Mutating a minibinder against a Rhodobacterales phasin family protein

Target, the phasin family protein: MTNKSTKTKSQTLQGDGMAAAMALFNPALATAWVEMMTESARFVSDRLQQDMETQRALLNCKTPAELLQVQTEFYQNAMEQYAAEANKLMEMMTQAAASHKRGYDDVPL

Starting binder, 65 residues: MSIKELKKKLLKQLVAAFESIEKLEKLLEEYEKNNPDNPEAVEAVRRNLEINYGDAEIAFFIVQQ

The predicted pose of the binder on its target:
């Protein structure tokens, strides 16, 4: 009689309230989800602006050496920013997990 | 700053990104006319602008949720 260890992923993606579903089980997890999604959008927006500044710089280059220098600096900066963003998102997850611990002491008798 | 205020700020930045992409497309057209011997730079920038436009659309969608 035991079926569906495959579990029912198909029922969840109505493209809706993932955060709302999380809030029913764990409100701190839902808050972390929203914060991480918003931070990711901020990061993408910042990367977009740097990409466009790099495009303008590429259009000012006249030699292969200039092109290489602009591209190298761009990739180095991008790698640093992605690593920092990954660490930031991990810290946000860790802090959400830690702050959800049960502080059972509503009465200090 | 609240999440709503942050989302409003991000939406304004994304609108500005769409406008910057349009300006860069115009600069690319001028560059192409003035630098006919460098088609590889033009193609690289054109492709990157298409990717940037798609990323802006995705970020815009995320912020609206």
């Amino acid at each position: 009689m035991t079926n569906k260890s495959t579990k029912t992923k198909s029922q969840t993606l109505q493209g809706d309230g993932m955060a709302a579903a999380m809030a029913l089980f764990n409100p701190a997890l839902a808050t972390a989800w929203v914060e991480m999604m918003t931070e990711s959008a901020r990061f993408v927006s910042d990367r977009l602006q740097q990409d466009m500044e790099t495009q303008r710089a590429l259009l000012n280059c006249k030699t292969p050496a200039e092109l290489l220098q602009v591209q190298t600096e761009f990739y180095q900066n991008a790698m640093e920013q992605y690593a920092a963003e990954a660490n930031k998102l991990m810290e946000m997850m860790t802090q959400a997990a830690a702050s959800h611990k049960r502080g059972y002491d509503d009465v200090p008798l | 700053m609240s999440i709503k205020e942050l989302k409003k700020k991000l939406l304004k930045q994304l609108v500005a990104a769409f406008e910057s992409i349009e300006k860069l497309e115009k600069l690319l057209e001028e560059y192409e006319k003035n630098n006919p011997d460098n088609p590889e730079a033009v193609e690289a920038v054109r492709r990157n602008l298409e990717i940037n436009y798609g990323d802006a659309e995705i970020a815009f969608f995320i912020v609206q949720q």

The site lay along a helical stretch of the target, from Val34 to Leu59, where hydrophobic side chains were interspersed with polar ones. Binder helix 1 contacted target Val34, Thr38, Ala41, Arg42, Met52, Arg56 and Leu59, and binder helix 2 contacted target Val44, Leu48, Gln55 and Leu59. All structures and outcomes here were model predictions, untested by experiment. Each mutant was made from the current lead, initially the starting binder.

The p.Ala17Val mutant looked like a worse binder than the current lead in the prediction. Ala17, in binder helix 1, had only grazed target Met52, and with valine the binder could not be placed reliably. A branched side chain may have fitted poorly so close to the backbone.

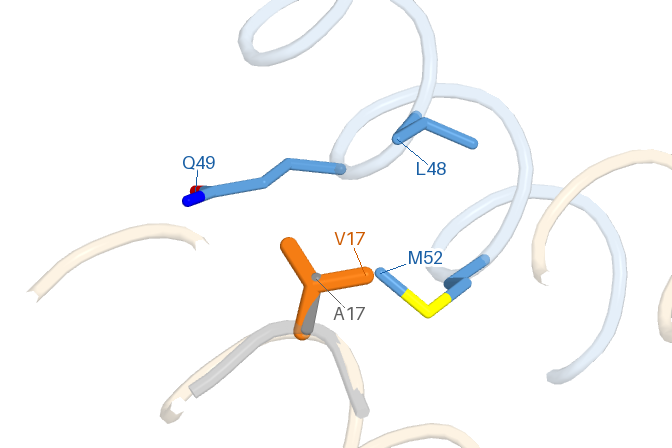
Binder p.Ala17Val laid onto the earlier pose, with the old side chain gray, the new one orange, and target Leu48, Gln49 and Met52 blue. Throughout, dashed lines are the polar contacts of just the one model drawn; a bond that most other predictions lack is treated as absent in the text.

p.Ile3Asn was evaluated for its effect on binding, and the computed call was unfavorable. Ile3, near the start of binder helix 1, had rested against target Val34. The mutant had no dependable binding position, perhaps because a polar amide was a poor partner for valine.

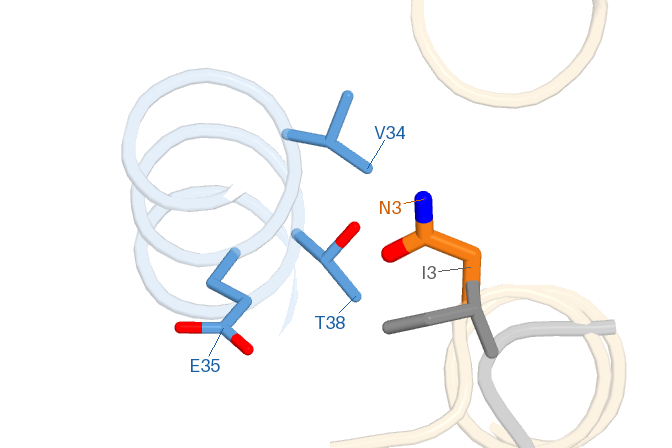
Binder p.Ile3Asn laid onto the earlier pose, with target Val34, Glu35 and Thr38.

The modelled interaction of the p.Ala59Tyr mutant kept about the strength of the current lead, which stayed in place. In binder helix 2, Ala59 had contacted target Val44, and tyrosine also reached target Ser45 and Leu48. The binder shifted, making new contacts with target Gln55, Leu67 and Gln71, while binder Leu24 left target Met52 and Arg56 and binder Tyr31 left target Leu59. Gains and losses may have cancelled.

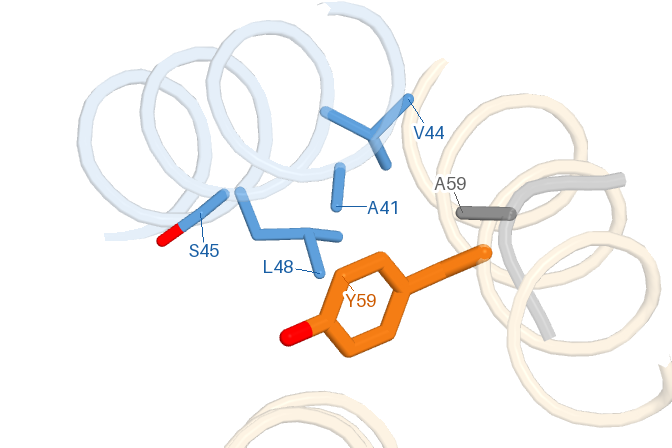
Binder p.Ala59Tyr, with the old binder laid onto the new pose, beside target Ala41, Val44, Ser45 and Leu48.

The p.Asn52Tyr mutant's predicted affinity decreased. Asn52, in binder helix 2, had leaned on target Leu48, and no convincing complex emerged with tyrosine. The ring may have been too large for this part of the interface.

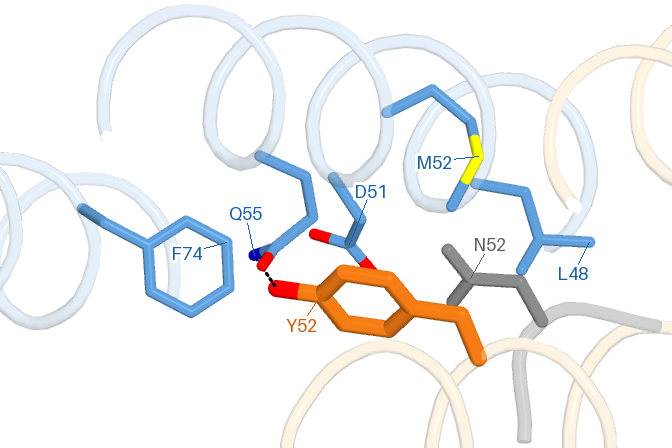
Binder p.Asn52Tyr with target Leu48, Asp51, Met52, Gln55 and Phe74.

p.Ala44Thr/p.Asp55Glu, both in binder helix 2, probably improved binding, according to the model. Binder Ala44 had made no steady contact, whereas threonine brushed target Leu58 and Gln71. Binder Glu55 kept the aspartate's contact with target Leu48 but came near target Asp51, a normally unfavorable pairing of negative charges. These contacts did not clearly explain the gain, and neither mutation was tried alone here. The double mutant became the current lead.

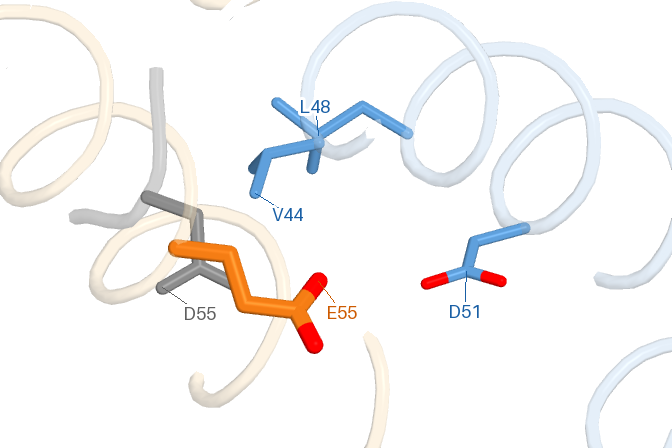
Binder p.Asp55Glu with target Val44, Leu48 and Asp51.

As modelled, the p.Ile21Val/p.Ile62Asp mutant looked like a far worse binder than the current lead. Binder Ile21, in helix 1, had lightly touched target Met52, and binder Ile62, in helix 2, had lain against target Met37. The mutant's placement was uncertain. Putting a charge into a hydrophobic contact was a plausible cause, but the shorter residue 21 could also have contributed.

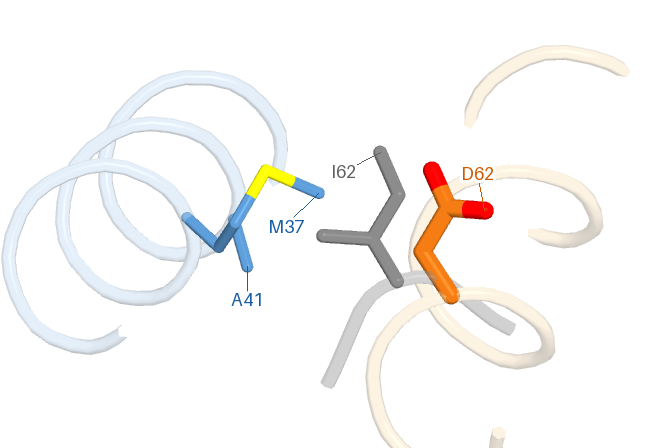
Binder p.Ile62Asp laid onto the earlier pose, with target Met37 and Ala41.

For p.Val45Ala, the computed call on binding was strongly unfavorable. Val45, in binder helix 2, had nestled against target Leu58 and Leu59, and alanine left the complex poorly defined. A lone methyl group was probably too small to fill the space beside those leucines.

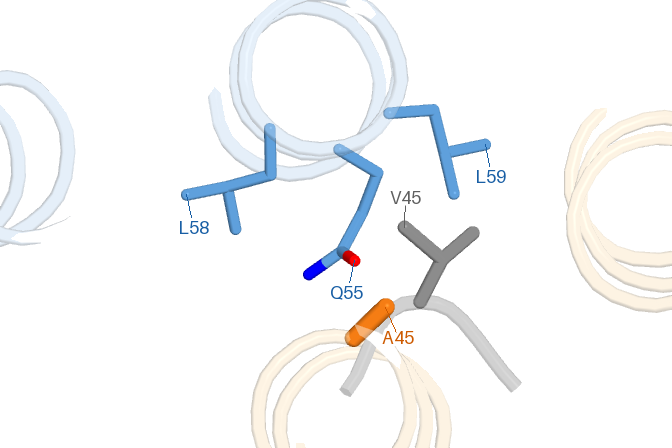
Binder p.Val45Ala with target Gln55, Leu58 and Leu59.

The p.Gln65Asn mutant's predicted interaction stayed about as strong as the current lead's. Gln65, in the binder's terminal loop, had only skimmed target Asp16, and the shorter asparagine made no lasting contact. That marginal contact apparently mattered little, and the mutation was not kept.

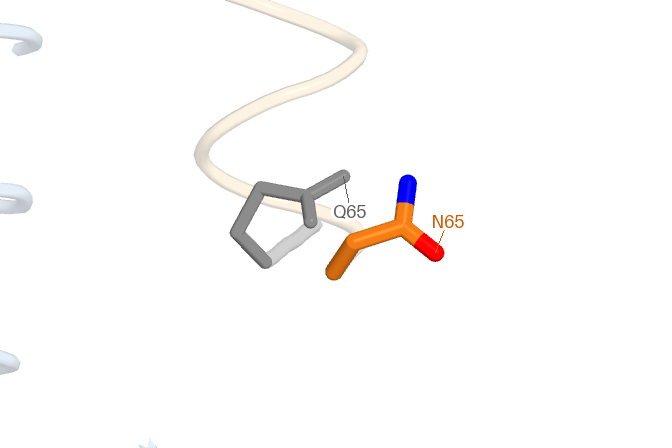
Binder p.Gln65Asn, with no target residue close enough to be drawn.

The p.Ala59Gly mutant's predicted affinity increased, and it became the current lead. Where alanine had pressed on target Val44, glycine only grazed target Ala41 and Val44. Binder Leu14, Ala17 and Leu24 gained contacts with target Ser45, Leu48 and Gln55, respectively, while binder Glu55 lost target Leu48. Glycine usually costs helix stability, but here it may have let helix 1 settle better against the target. Since tyrosine had been tolerated, simple crowding at position 59 was an unlikely explanation.

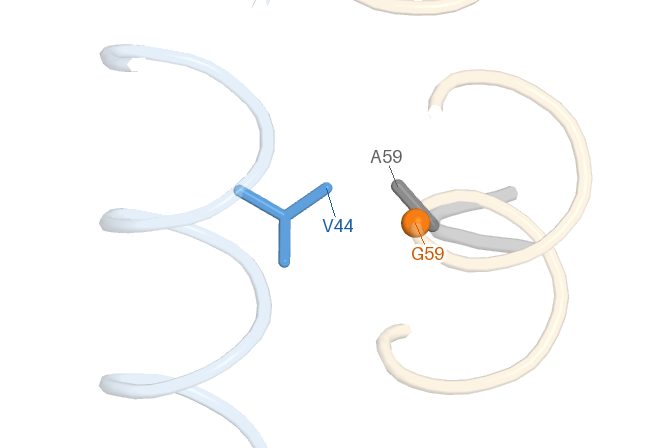
Binder p.Ala59Gly with target Val44.

p.Leu6Phe/p.Val63Met was predicted to impair binding. In binder helix 1, phenylalanine kept Leu6's contact with target Thr38 and added target Arg42. In helix 2, methionine met target Ala41, as valine had. Binder Ile3 and Gln65 gained target Val34 and Trp33, respectively, and binder Leu14 lost target Ser45. The contacts gave no clear reason for the decline.

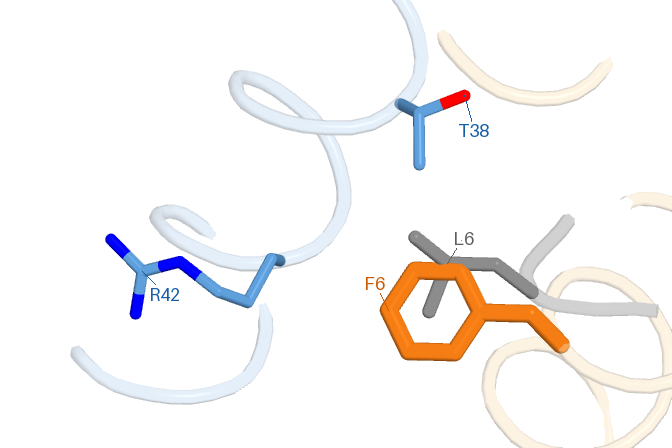
Binder p.Leu6Phe in the double mutant, with target Thr38 and Arg42.

The p.Leu6Phe single mutant looked like a worse binder than the current lead in the model. Phenylalanine still met target Thr38, but contacts moved elsewhere. Binder Tyr31 lost a hydrogen bond to the backbone of target Cys61, binder Asn52 traded target Leu48 for Met52, and binder Ile21 and Glu55 gained target Met52 and Leu48, respectively. The ring was thus unfavorable even without p.Val63Met, possibly because it altered how the helices were seated.

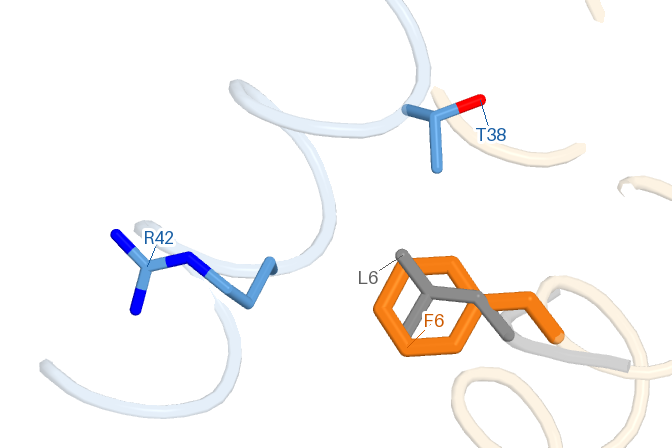
Binder p.Leu6Phe alone, with target Thr38 and Arg42.

p.Ala17Met was evaluated for binding, and the computed call was neutral, so alanine stayed. Binder Ala17 had by then rested on target Leu48 and Met52, whereas methionine lay against target Ser45, Leu48 and Gln49. Binder Glu55 also regained target Leu48. A flexible, unbranched chain may have found room that valine could not, although the two were tried in different leads.

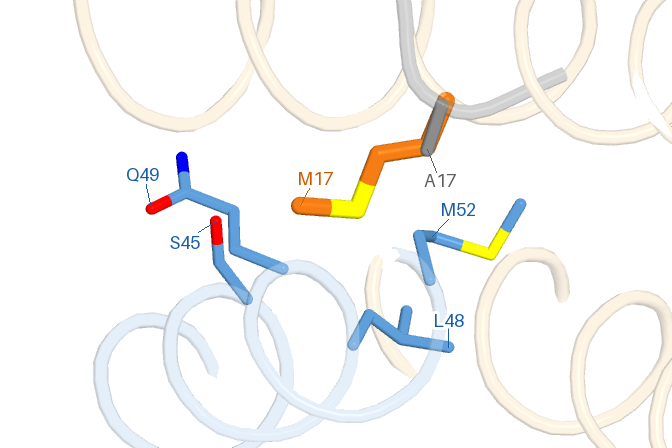
Binder p.Ala17Met with target Ser45, Leu48, Gln49 and Met52.

The modelled interaction of the p.Glu55Tyr mutant lost a great deal of strength against the current lead. Tyrosine removed the negative charge near target Asp51 but made only glancing contact with target Val44, Leu48, Asp51 and Tyr82. Any relief of repulsion may have been outweighed by a bulky ring that found no snug fit.

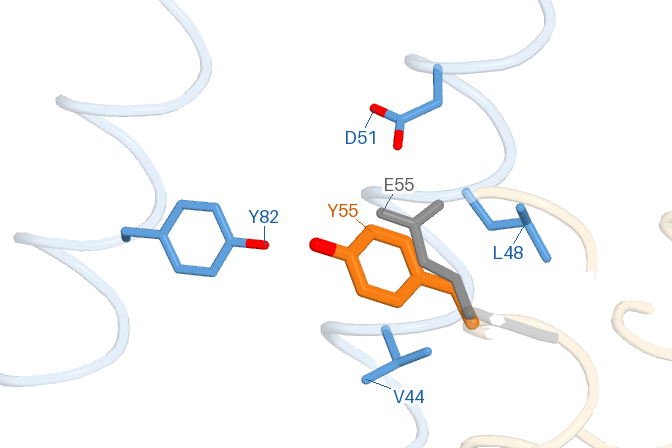
Binder p.Glu55Tyr with target Val44, Leu48, Asp51 and Tyr82.

The p.Leu24Ser mutant's predicted affinity fell sharply. Leu24, in binder helix 1, had spanned target Met52, Gln55 and Arg56, and with serine no reliable arrangement was found. A small polar side chain probably could not cover the methionine and the carbon chains of its neighbors.

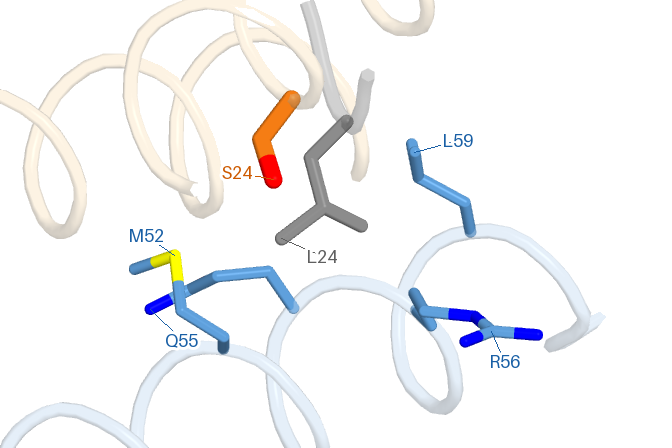
Binder p.Leu24Ser with target Met52, Gln55, Arg56 and Leu59.

p.Asn48Ile was predicted to improve binding greatly, and the mutant became the current lead. Asn48, in binder helix 2, had lain against target Gln55 and hydrogen-bonded to it. Isoleucine instead sat among target Leu58, Gln71, Phe74 and Tyr75, and burying this largely hydrophobic patch probably outweighed the lost bond. The binder shifted as well: its Leu6 gained target Ala41 and Arg42, its Leu10 traded target Arg42 for Val44, and its Leu14 and Ala17 lost target Ser45 and Leu48, respectively.

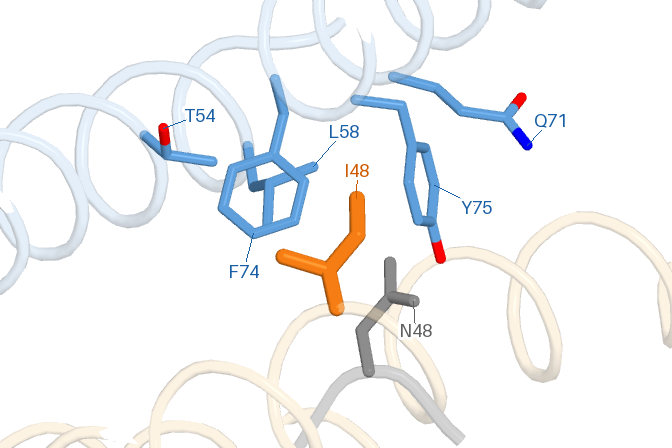
Binder p.Asn48Ile, with the old binder laid onto the new pose, beside target Thr54, Leu58, Gln71, Phe74 and Tyr75.

The p.Glu55Asp mutant looked like neither a better nor a worse binder than the current lead in the prediction, and glutamate was retained. In the shifted pose, either acid formed a salt bridge with target Arg47 and a hydrogen bond with target Tyr82, while staying near target Asp51. With aspartate, binder Ile58 also gained target Val44 and Tyr82. The carboxylate seemed to matter more than chain length.

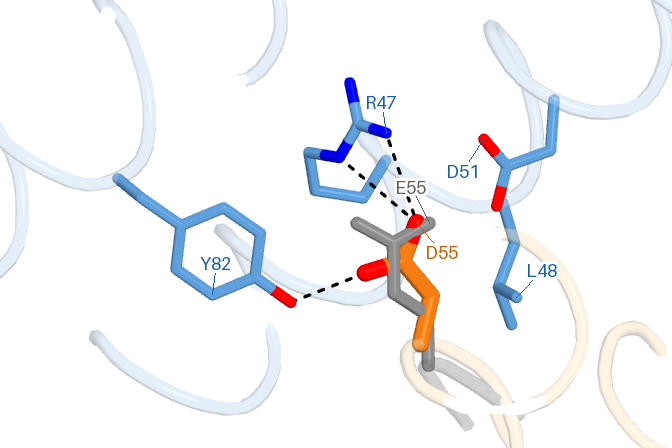
Binder p.Glu55Asp with target Arg47, Leu48, Asp51 and Tyr82.

The best design carried p.Ala44Thr/p.Asn48Ile/p.Asp55Glu/p.Ala59Gly. It was predicted to bind far better than the starting binder, and its interface was modelled with confidence.

Final binder: MSIKELKKKLLKQLVAAFESIEKLEKLLEEYEKNNPDNPEAVETVRRILEINYGEAEIGFFIVQQ

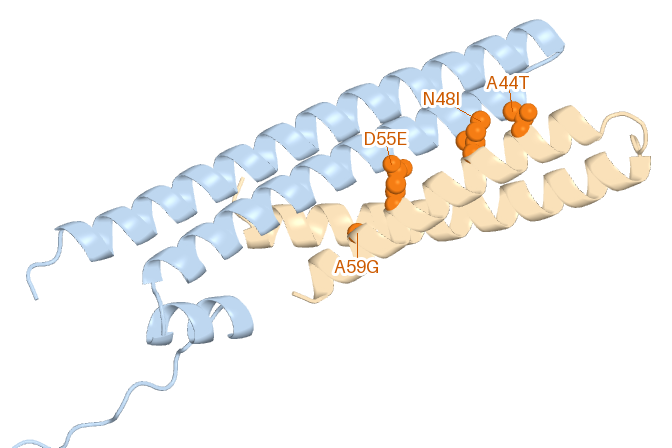
The whole final complex, with the target pale blue, the binder pale orange, and side chains that differ from the start as orange spheres.

Overall, the predictions favored aliphatic side chains against the target's hydrophobic surface. The clearest cases were binder Ile48 against target Leu58, Phe74 and Tyr75, binder Val45 against target Leu58, and binder Leu24 against target Gln55 and Leu59. Near target Thr38, binder position 3 did better with isoleucine than asparagine, and position 6 with leucine than phenylalanine. Binder Thr44 and Ile62 also lay in the interface, though neither was assessed alone.

Among polar contacts, the predictions favored an acid of either length at binder position 55, facing target Arg47 and Tyr82, and asparagine at position 52, which ended up hydrogen-bonded to target Asp51 and Gln55. Glycine did best of the residues tried at binder position 59. On the binder, the predictions argued against shrinking Leu24 or Val45, placing aromatic rings at 6, 52 or 55, using valine at 17, and combining valine at 21 with aspartate at 62.